Substitutions in a nanobody designed against a MarR-type protein

The starting design was a 124-residue nanobody that lay across a largely helical face of its target, a helix-turn-helix MarR-type domain-containing protein from Sphingomonadales. All gains, losses and ties described here are computational estimates, and the structures were likewise modelled rather than measured.

Target sequence: MMIDIEIREILEADIAFHSKFGMNFIRPEAKIMFLLKQNGPLSIKETMSFLDLSYRGFYILMRRMIEKGHVYVKADDSDGRVKRLVLAESIMDCS

Starting nanobody: QVKLEESGGGSVQTGGSLRLTCAASGRTSDVKAMGWFRQAPGKEREFVSGINLIEGTTGYADSVKGRFTISRDNAKNTVDLQMNSLKPEDTAIYYCAAKYFLRDLDREERYNYWGQGTQVTVSS

Structure prediction before any mutation:
């Protein structure tokens, strides 16, 4: 029997775990991908708000994810200084 | 755990103004959005206004747009709802709500925490 688990439920469980133990059980890379699938494109500031990483740690992770083709950065159409992290289309279709 | 406390409710005549405040306490670092909902007697609870606490973007129900303004103070962990040009149909219990996620400000089922509500009464 396959159990269907919604991304929202996974993310909420991780939040509850962090609230209780001060740590996350989801790897940061997977959490970013889940957040982007659930929310669509997020600003760097919004994405970082969900993670317990330093700026340097987040930047290293983000660059690695871009190199692997999991995500890319898109400038906001209305304000080019705002950068949004976007889940790569090939990843979105891996369901 | 997050606790929400509303204040600023009361009675006012048509055309009057009220300012509601919602104070969040507890583990507020996990809260990403807050909003106001209202429920008149015998009616379903409905969305009034919401705000993304990270980027500051706002949403309003059509019935209050232009009359109500939502704002935040992240340092104080508060969200205010300035209600101007009040009408008798604005009479309701107003609930503050908070959630873990940034999107769907108007979807009641997306909110994780709720206040006890504060009564707003607008007399003709």
């Amino acid at each position: 029997m396959m159990i269907d688990i919604e991304i929202r439920e996974i993310l909420e469980a991780d939040i509850a775990f962090h609230s209780k133990f001060g740590m996350n059980f989801i790897r940061p890379e997977a959490k970013i991908m889940f957040l982007l699938k659930q929310n669509g494109p997020l600003s760097i500031k919004e994405t970082m708000s969900f993670l317990d990483l330093s700026y340097r740690g987040f930047y290293i992770l983000m660059r690695r994810m871009i190199e692997k083709g999991h995500v890319y950065v898109k400038a906001d159409d209305s304000d080019g200084r705002v950068k949004r992290l976007v889940l790569a289309e090939s990843i979105m279709d891996c369901s | 755990q997050v606790k929400l406390e509303e204040s600023g409710g009361g009675s006012v005549q048509t055309g009057g103004s009220l300012r509601l405040t919602c104070a969040a306490s507890g583990r507020t670092s996990d809260v990403k959005a807050m909003g106001w909902f209202r429920q008149a007697p015998g009616k379903e609870r409905e969305f009034v206004s919401g705000i993304n606490l990270i980027e500051g973007t706002t949403g309003y129900a059509d019935s209050v747009k232009g009359r109500f303004t939502i704002s935040r103070d992240n340092a104080k962990n508060t969200v205010d709802l300035q209600m101007n040009s009040l009408k008798p149909e604005d009479t309701a219990i107003y609930y503050c709500a908070a959630k873990y996620f940034l999107r769907d400000l108007d979807r009641e089922e997306r909110y994780n925490y709720w206040g006890q509500g504060t009564q707003v009464t607008v007399s003709s």

Residues are numbered sequentially along each chain, not by an antibody scheme. In the nanobody's CDR1, R27 hydrogen-bonded to the backbone of target S19, D30 rested against I15, and K32 lay along target S49 and F50. In CDR2, N52, I54 and E55 formed hydrogen bonds to target E46, K45 and S43, respectively. In CDR3, Y100 met target I15, F101 met L11, E12 and F50, L102 met E46 and F50, and R103 reached N39. Every substitution was made in the nanobody and judged against the reference, the best design so far, which was initially this one.

With Y100F, predicted binding was reduced. The tyrosine had leaned on target I15, and removing its hydroxyl left a ring that should suit such a hydrophobic neighbor. Yet the variant could not be placed reliably, so contacts offered no explanation.

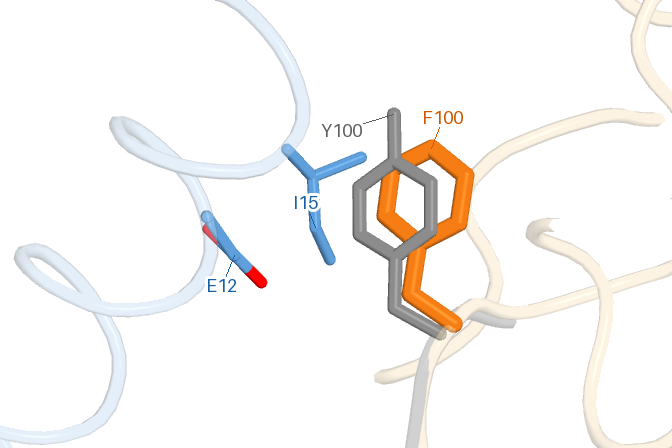
Y100F near target E12 and I15, with the old side chain in gray, the new one in orange and target residues in blue. Throughout, dashed lines are the polar contacts of just the one model drawn; the text goes by what most predictions agree on, which may be fewer bonds.

R27Y/Y100A/R103S came out behind in the prediction. It replaced the arginines that bonded to the backbones of target S19 and N39 and cut away the ring beside I15. No dependable binding position emerged, and any of these changes could have been responsible.

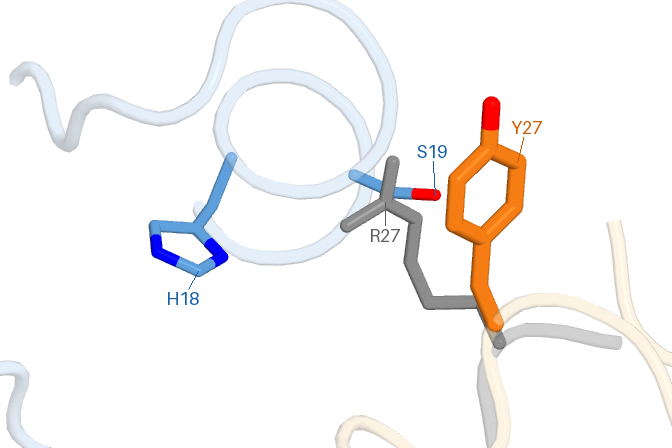
R27Y with target H18 and S19.

D30G/Y100G/F101L was expected to be a weaker binder. The glycines removed side chains that had touched target I15, while leucine offered less surface than phenylalanine to L11, E12 and F50. Lost hydrophobic contact and floppier loops were plausible causes, although the modelled complex was too uncertain to check.

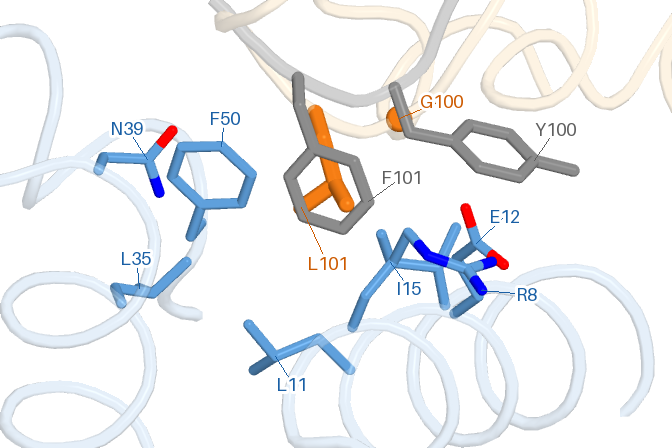
F101L and Y100G with target L11, E12, I15 and F50.

K32M also lowered predicted binding. Lysine had lain against target S49 and F50 and donated a hydrogen bond to the S49 backbone. Methionine has similar reach but lacks the charge and cannot donate that bond. Its own placement was unresolved.

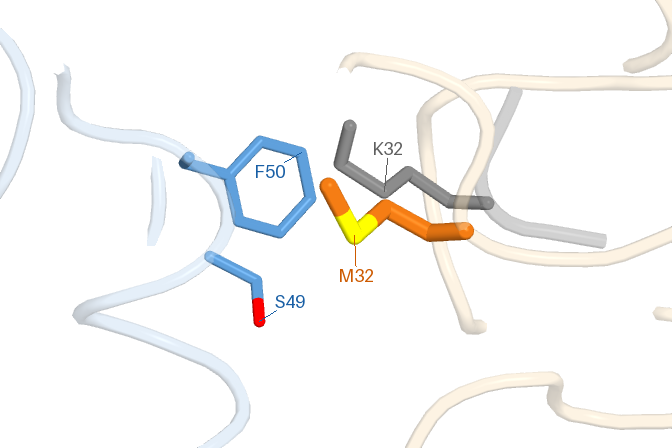
K32M beside target S49 and F50.

S29Y/D30S/Y100F came out far ahead in the prediction and became the reference. The nanobody settled into a different position. Y29 lay against target I15, where serine had made no consistent contact, and S30 hydrogen-bonded to E12, an acidic residue that aspartate would tend to repel. F100 now touched target R8, L11, E12 and F50 as well as I15. The nanobody's F101 left E12 and gained R8, L35 and Q38, while R27 lost its contact with S19 and R103 its bond to the N39 backbone. Fuller coverage of the hydrophobic patch probably helped. Since Y100F alone had fallen behind, the gain depended on one or both CDR1 substitutions, but no single one could be credited.

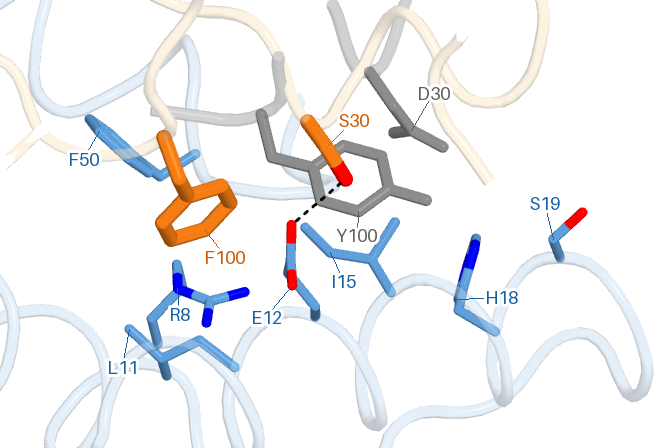
Y100F and D30S with target R8, L11, E12, I15 and F50.

Predicted binding dropped sharply with R27E/Y29F/F101L. E27 found a hydrogen bond to target S19, but F29 left I15 and only grazed H18. L101 kept R8 and L11 and touched F50, losing the phenylalanine's reach to L35, Q38 and N39. The nanobody's F100 also lost R8 and L11, and S30 its bond to E12. Together, these changes suggested a loosened grip on the target's first helix.

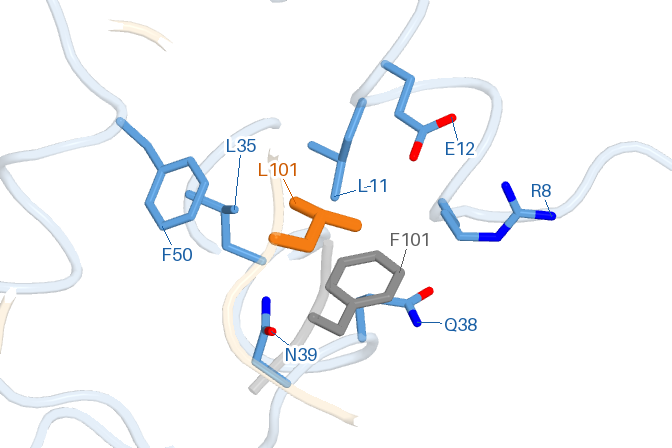
F101L among target R8, L11, L35, Q38, N39 and F50.

L102F was expected to bind more weakly than the reference. The ring preserved leucine's contacts with target E46 and F50 and the backbone bond to N39, and it added L42. Elsewhere, however, S30 lost its hydrogen bond to target E12, and the R103 backbone lost its bond to N39. The extra bulk may have nudged the nanobody out of register.

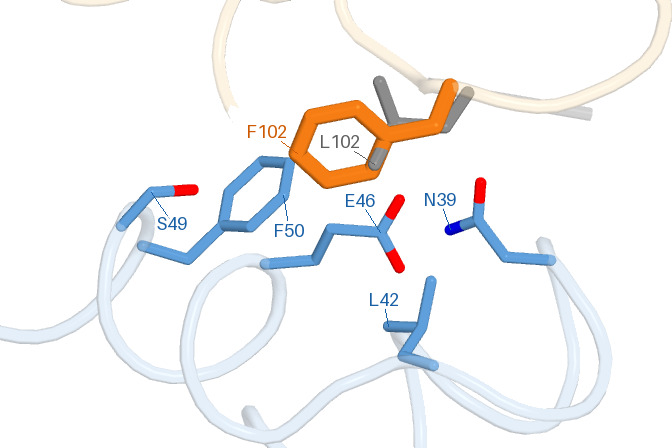
L102F with target N39, L42, E46 and F50.

E55N greatly reduced predicted binding. Glutamate had hydrogen-bonded to target S43 and lain against K45 and E46. Its closeness to the acidic E46 looked unfavorable, yet the shorter, neutral asparagine gave no trustworthy complex. Reaching S43, or carrying a negative charge near K45, may have mattered more than that repulsion.

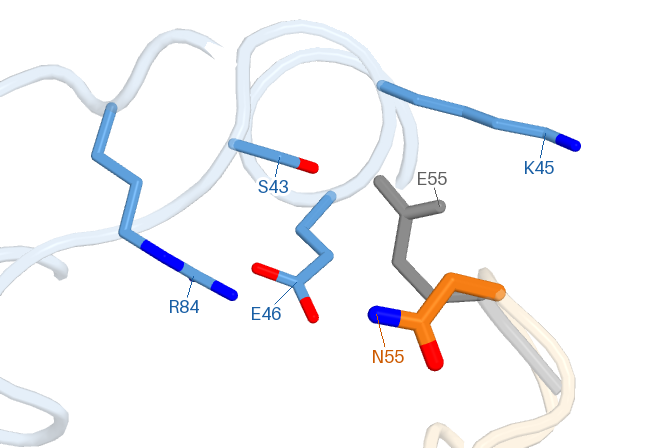
E55N, laid onto the earlier design's pose, with target S43, K45, E46 and R84.

Y113W, in CDR3, fell behind in the prediction. The tyrosine had hydrogen-bonded to target E12, whereas tryptophan merely brushed R8 and E12. The nanobody's K32 also lost contact with S49, and L102 with F50. The larger ring apparently fitted this polar spot less well.

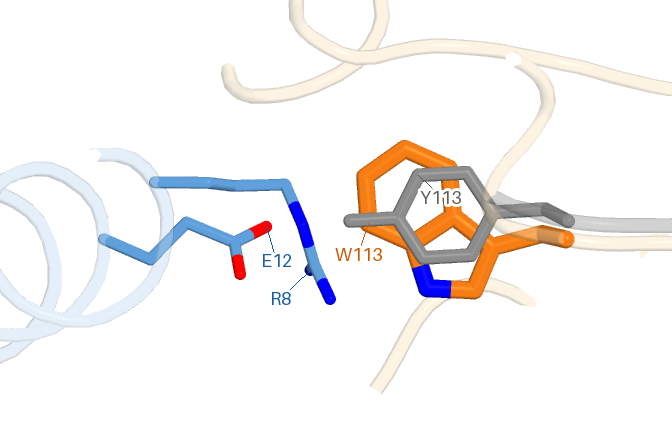
Y113W near target R8 and E12.

Y29L was expected to be a much weaker binder. Tyrosine had covered target I15, and although leucine is hydrophobic, it is shorter and lacks a polar tip. The model could not settle on a placement, leaving it unclear which difference mattered.

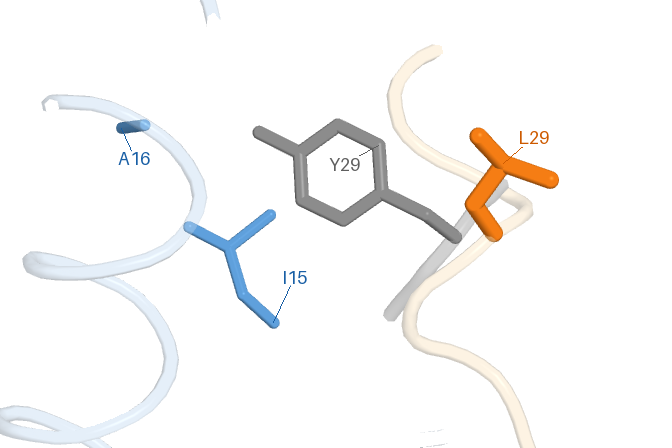
Y29L, laid onto the earlier design's pose, with target I15 and A16.

For K32Q, predicted binding was strongly reduced. The lysine had rested along target S49 and F50. Glutamine removed the charge while remaining fairly long and polar, and without a credible bound arrangement the size of the loss went unexplained.

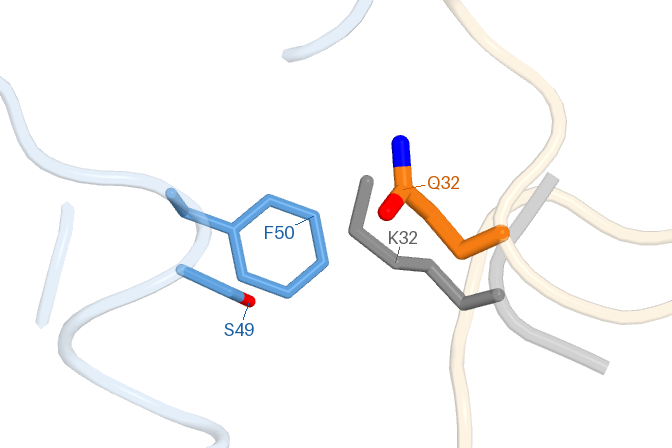
K32Q beside target S49 and F50.

Y29R/S30D/Y113F left predicted binding essentially unchanged, and the reference was kept. The nanobody moved, with R29 only skimming target H18 and D52, and D30 taking up contact with I15. Positions 30 and 113 both lost their hydrogen bonds to target E12, and F100 lost R8, L11 and F50. In exchange, R27 bonded to target H18 and touched S19, and F101 regained E12. This alternative fit seemed to compensate, so Y29 and the bonds to E12 were not indispensable.

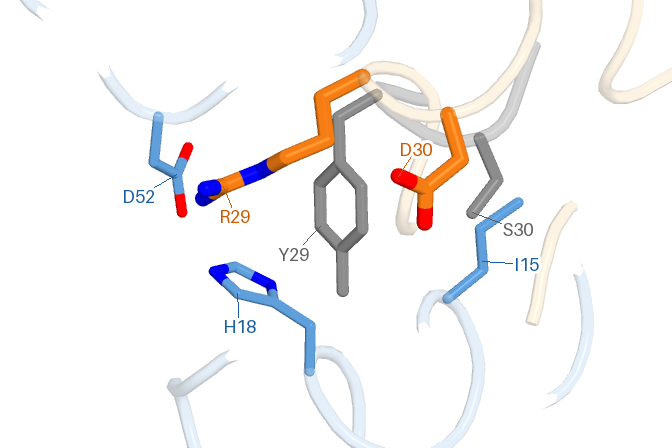
Y29R and S30D with target I15, H18 and D52, the old binder laid onto the new pose.

S30R/L102F/N112I came out far behind in the prediction. It put a long arginine where serine had bonded to target E12, enlarged the residue against E46 and F50, and set a hydrophobic side chain where asparagine had met R8. The resulting complex was unreliable. L102F had been unfavorable alone, but the shares of the other two could not be separated.

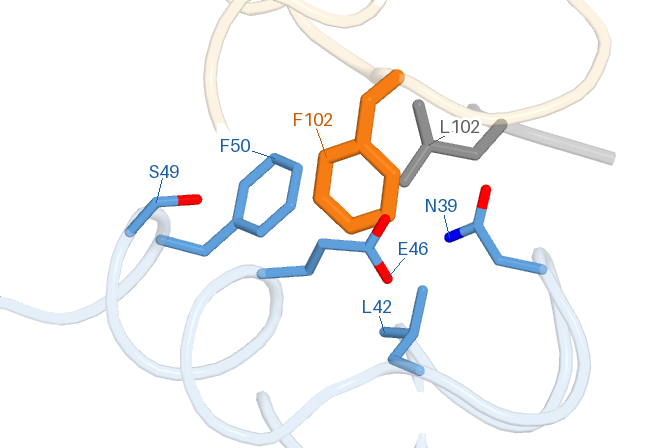
L102F with target N39, L42, E46, S49 and F50.

F101Y brought a large reduction in predicted binding. Phenylalanine had nestled among target R8, L11, L35, Q38 and N39. An added hydroxyl could have crowded this recess or been buried without a partner, though no convincing structure was available to show either.

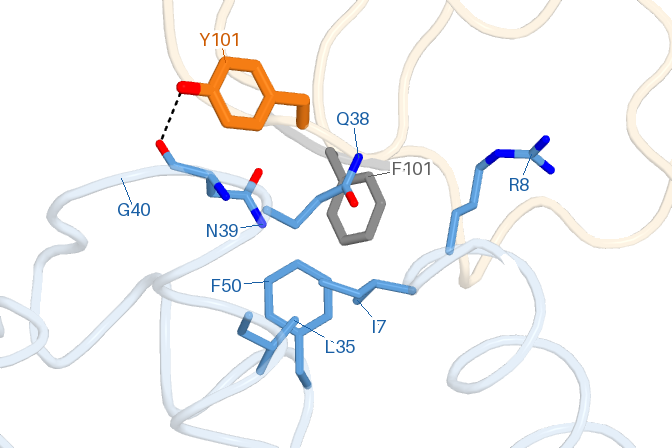
F101Y among target I7, R8, L35, Q38 and N39.

Y29W was expected to be a weaker binder. Tryptophan lay against target I15 just as tyrosine had, so the contacts did not account for the decline. A larger aromatic surface was evidently not enough.

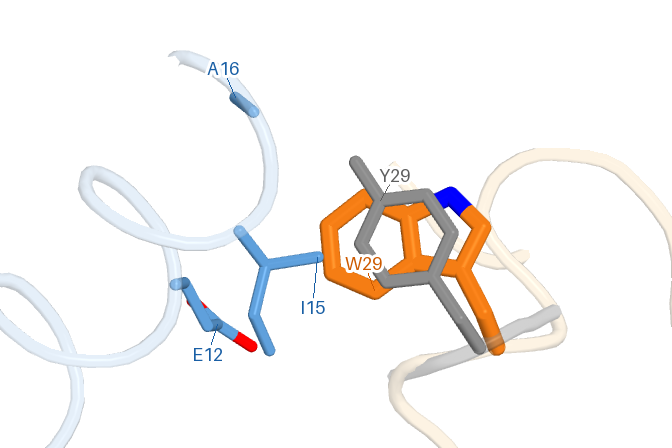
Y29W with target E12, I15 and A16.

With K32T/N52G/Y113H, predicted binding fell steeply. The substitutions shortened the side chain against target S49 and F50, removed the one bonded to E46, and replaced the tyrosine bonded to E12. With separate parts of the interface disturbed and no firm placement, the cause could not be narrowed down.

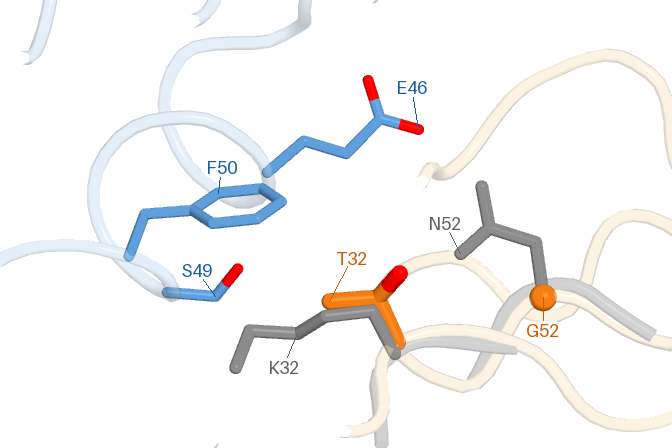
K32T and N52G, laid onto the earlier design's pose, with target E46, S49 and F50.

K32N improved predicted binding and was carried forward as the reference. Asparagine kept the contact with target F50 and gave up S49. The larger change was at the nanobody's R103, which lost its backbone bond to target N39 but gained a hydrogen bond to the P41 backbone and a salt bridge with E46, despite approaching the positive R84. The compact amide may have allowed CDR3 to settle differently. Charge removal alone could not explain the gain, since methionine and glutamine had both fallen behind.

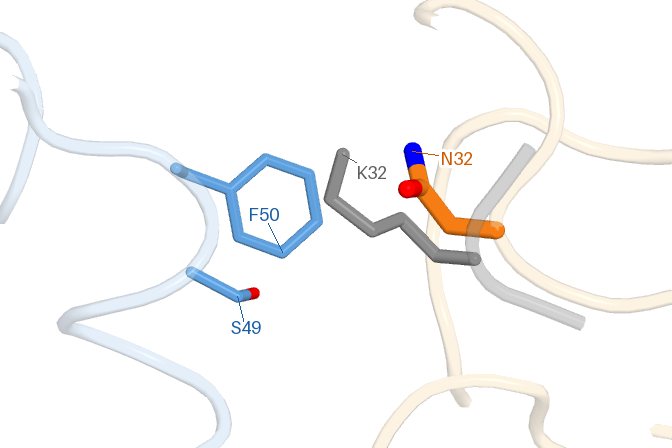
K32N beside target S49 and F50.

Y29I/F101Q/L102H finished far behind in the prediction. It removed the ring on target I15 and put more polar side chains against L11 and F50. No reliable complex was obtained. Weaker hydrophobic contact was a reasonable inference, but no individual substitution could be blamed.

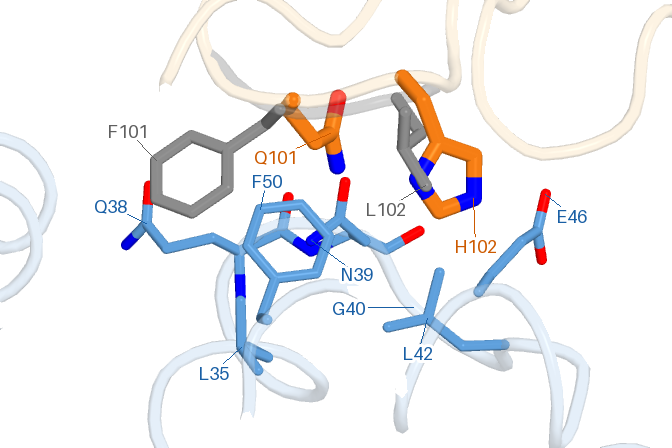
F101Q and L102H, laid onto the earlier design's pose, with target L35, Q38, N39, E46 and F50.

The best design overall carried S29Y/D30S/K32N/Y100F. It was expected to be a much stronger binder than the start, with moderate confidence in its modelled interface.

Its sequence: QVKLEESGGGSVQTGGSLRLTCAASGRTYSVNAMGWFRQAPGKEREFVSGINLIEGTTGYADSVKGRFTISRDNAKNTVDLQMNSLKPEDTAIYYCAAKFFLRDLDREERYNYWGQGTQVTVSS

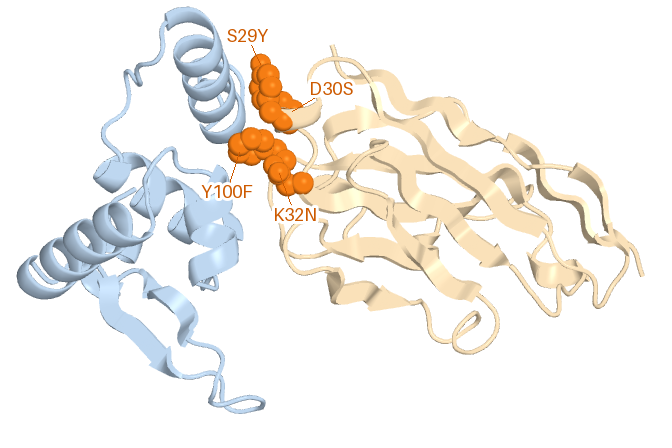
The whole final complex, with the target in pale blue, the nanobody in pale orange and the side chains that differ from the start as orange spheres.

For this target, the predictions favored covering the hydrophobic patch of L11, I15 and F50 with the nanobody's F100, F101 and L102, supported by Y29 on I15. Phenylalanine at 100 was favored only alongside the CDR1 substitutions. Around this core, they favored polar partners: a compact asparagine at 32, S30 and Y113 bonding to target E12, glutamate at 55 reaching S43, and N52 and R103 engaging E46. I54 also lay against target K45, E46 and S49, though it was never varied.

The predictions argued against a hydroxyl on the ring at 101, extra bulk at 102 or 113, leucine or tryptophan at 29, methionine or glutamine at 32, and asparagine at 55. Even conservative substitutions could be costly, and their effects often showed up at other positions in the interface.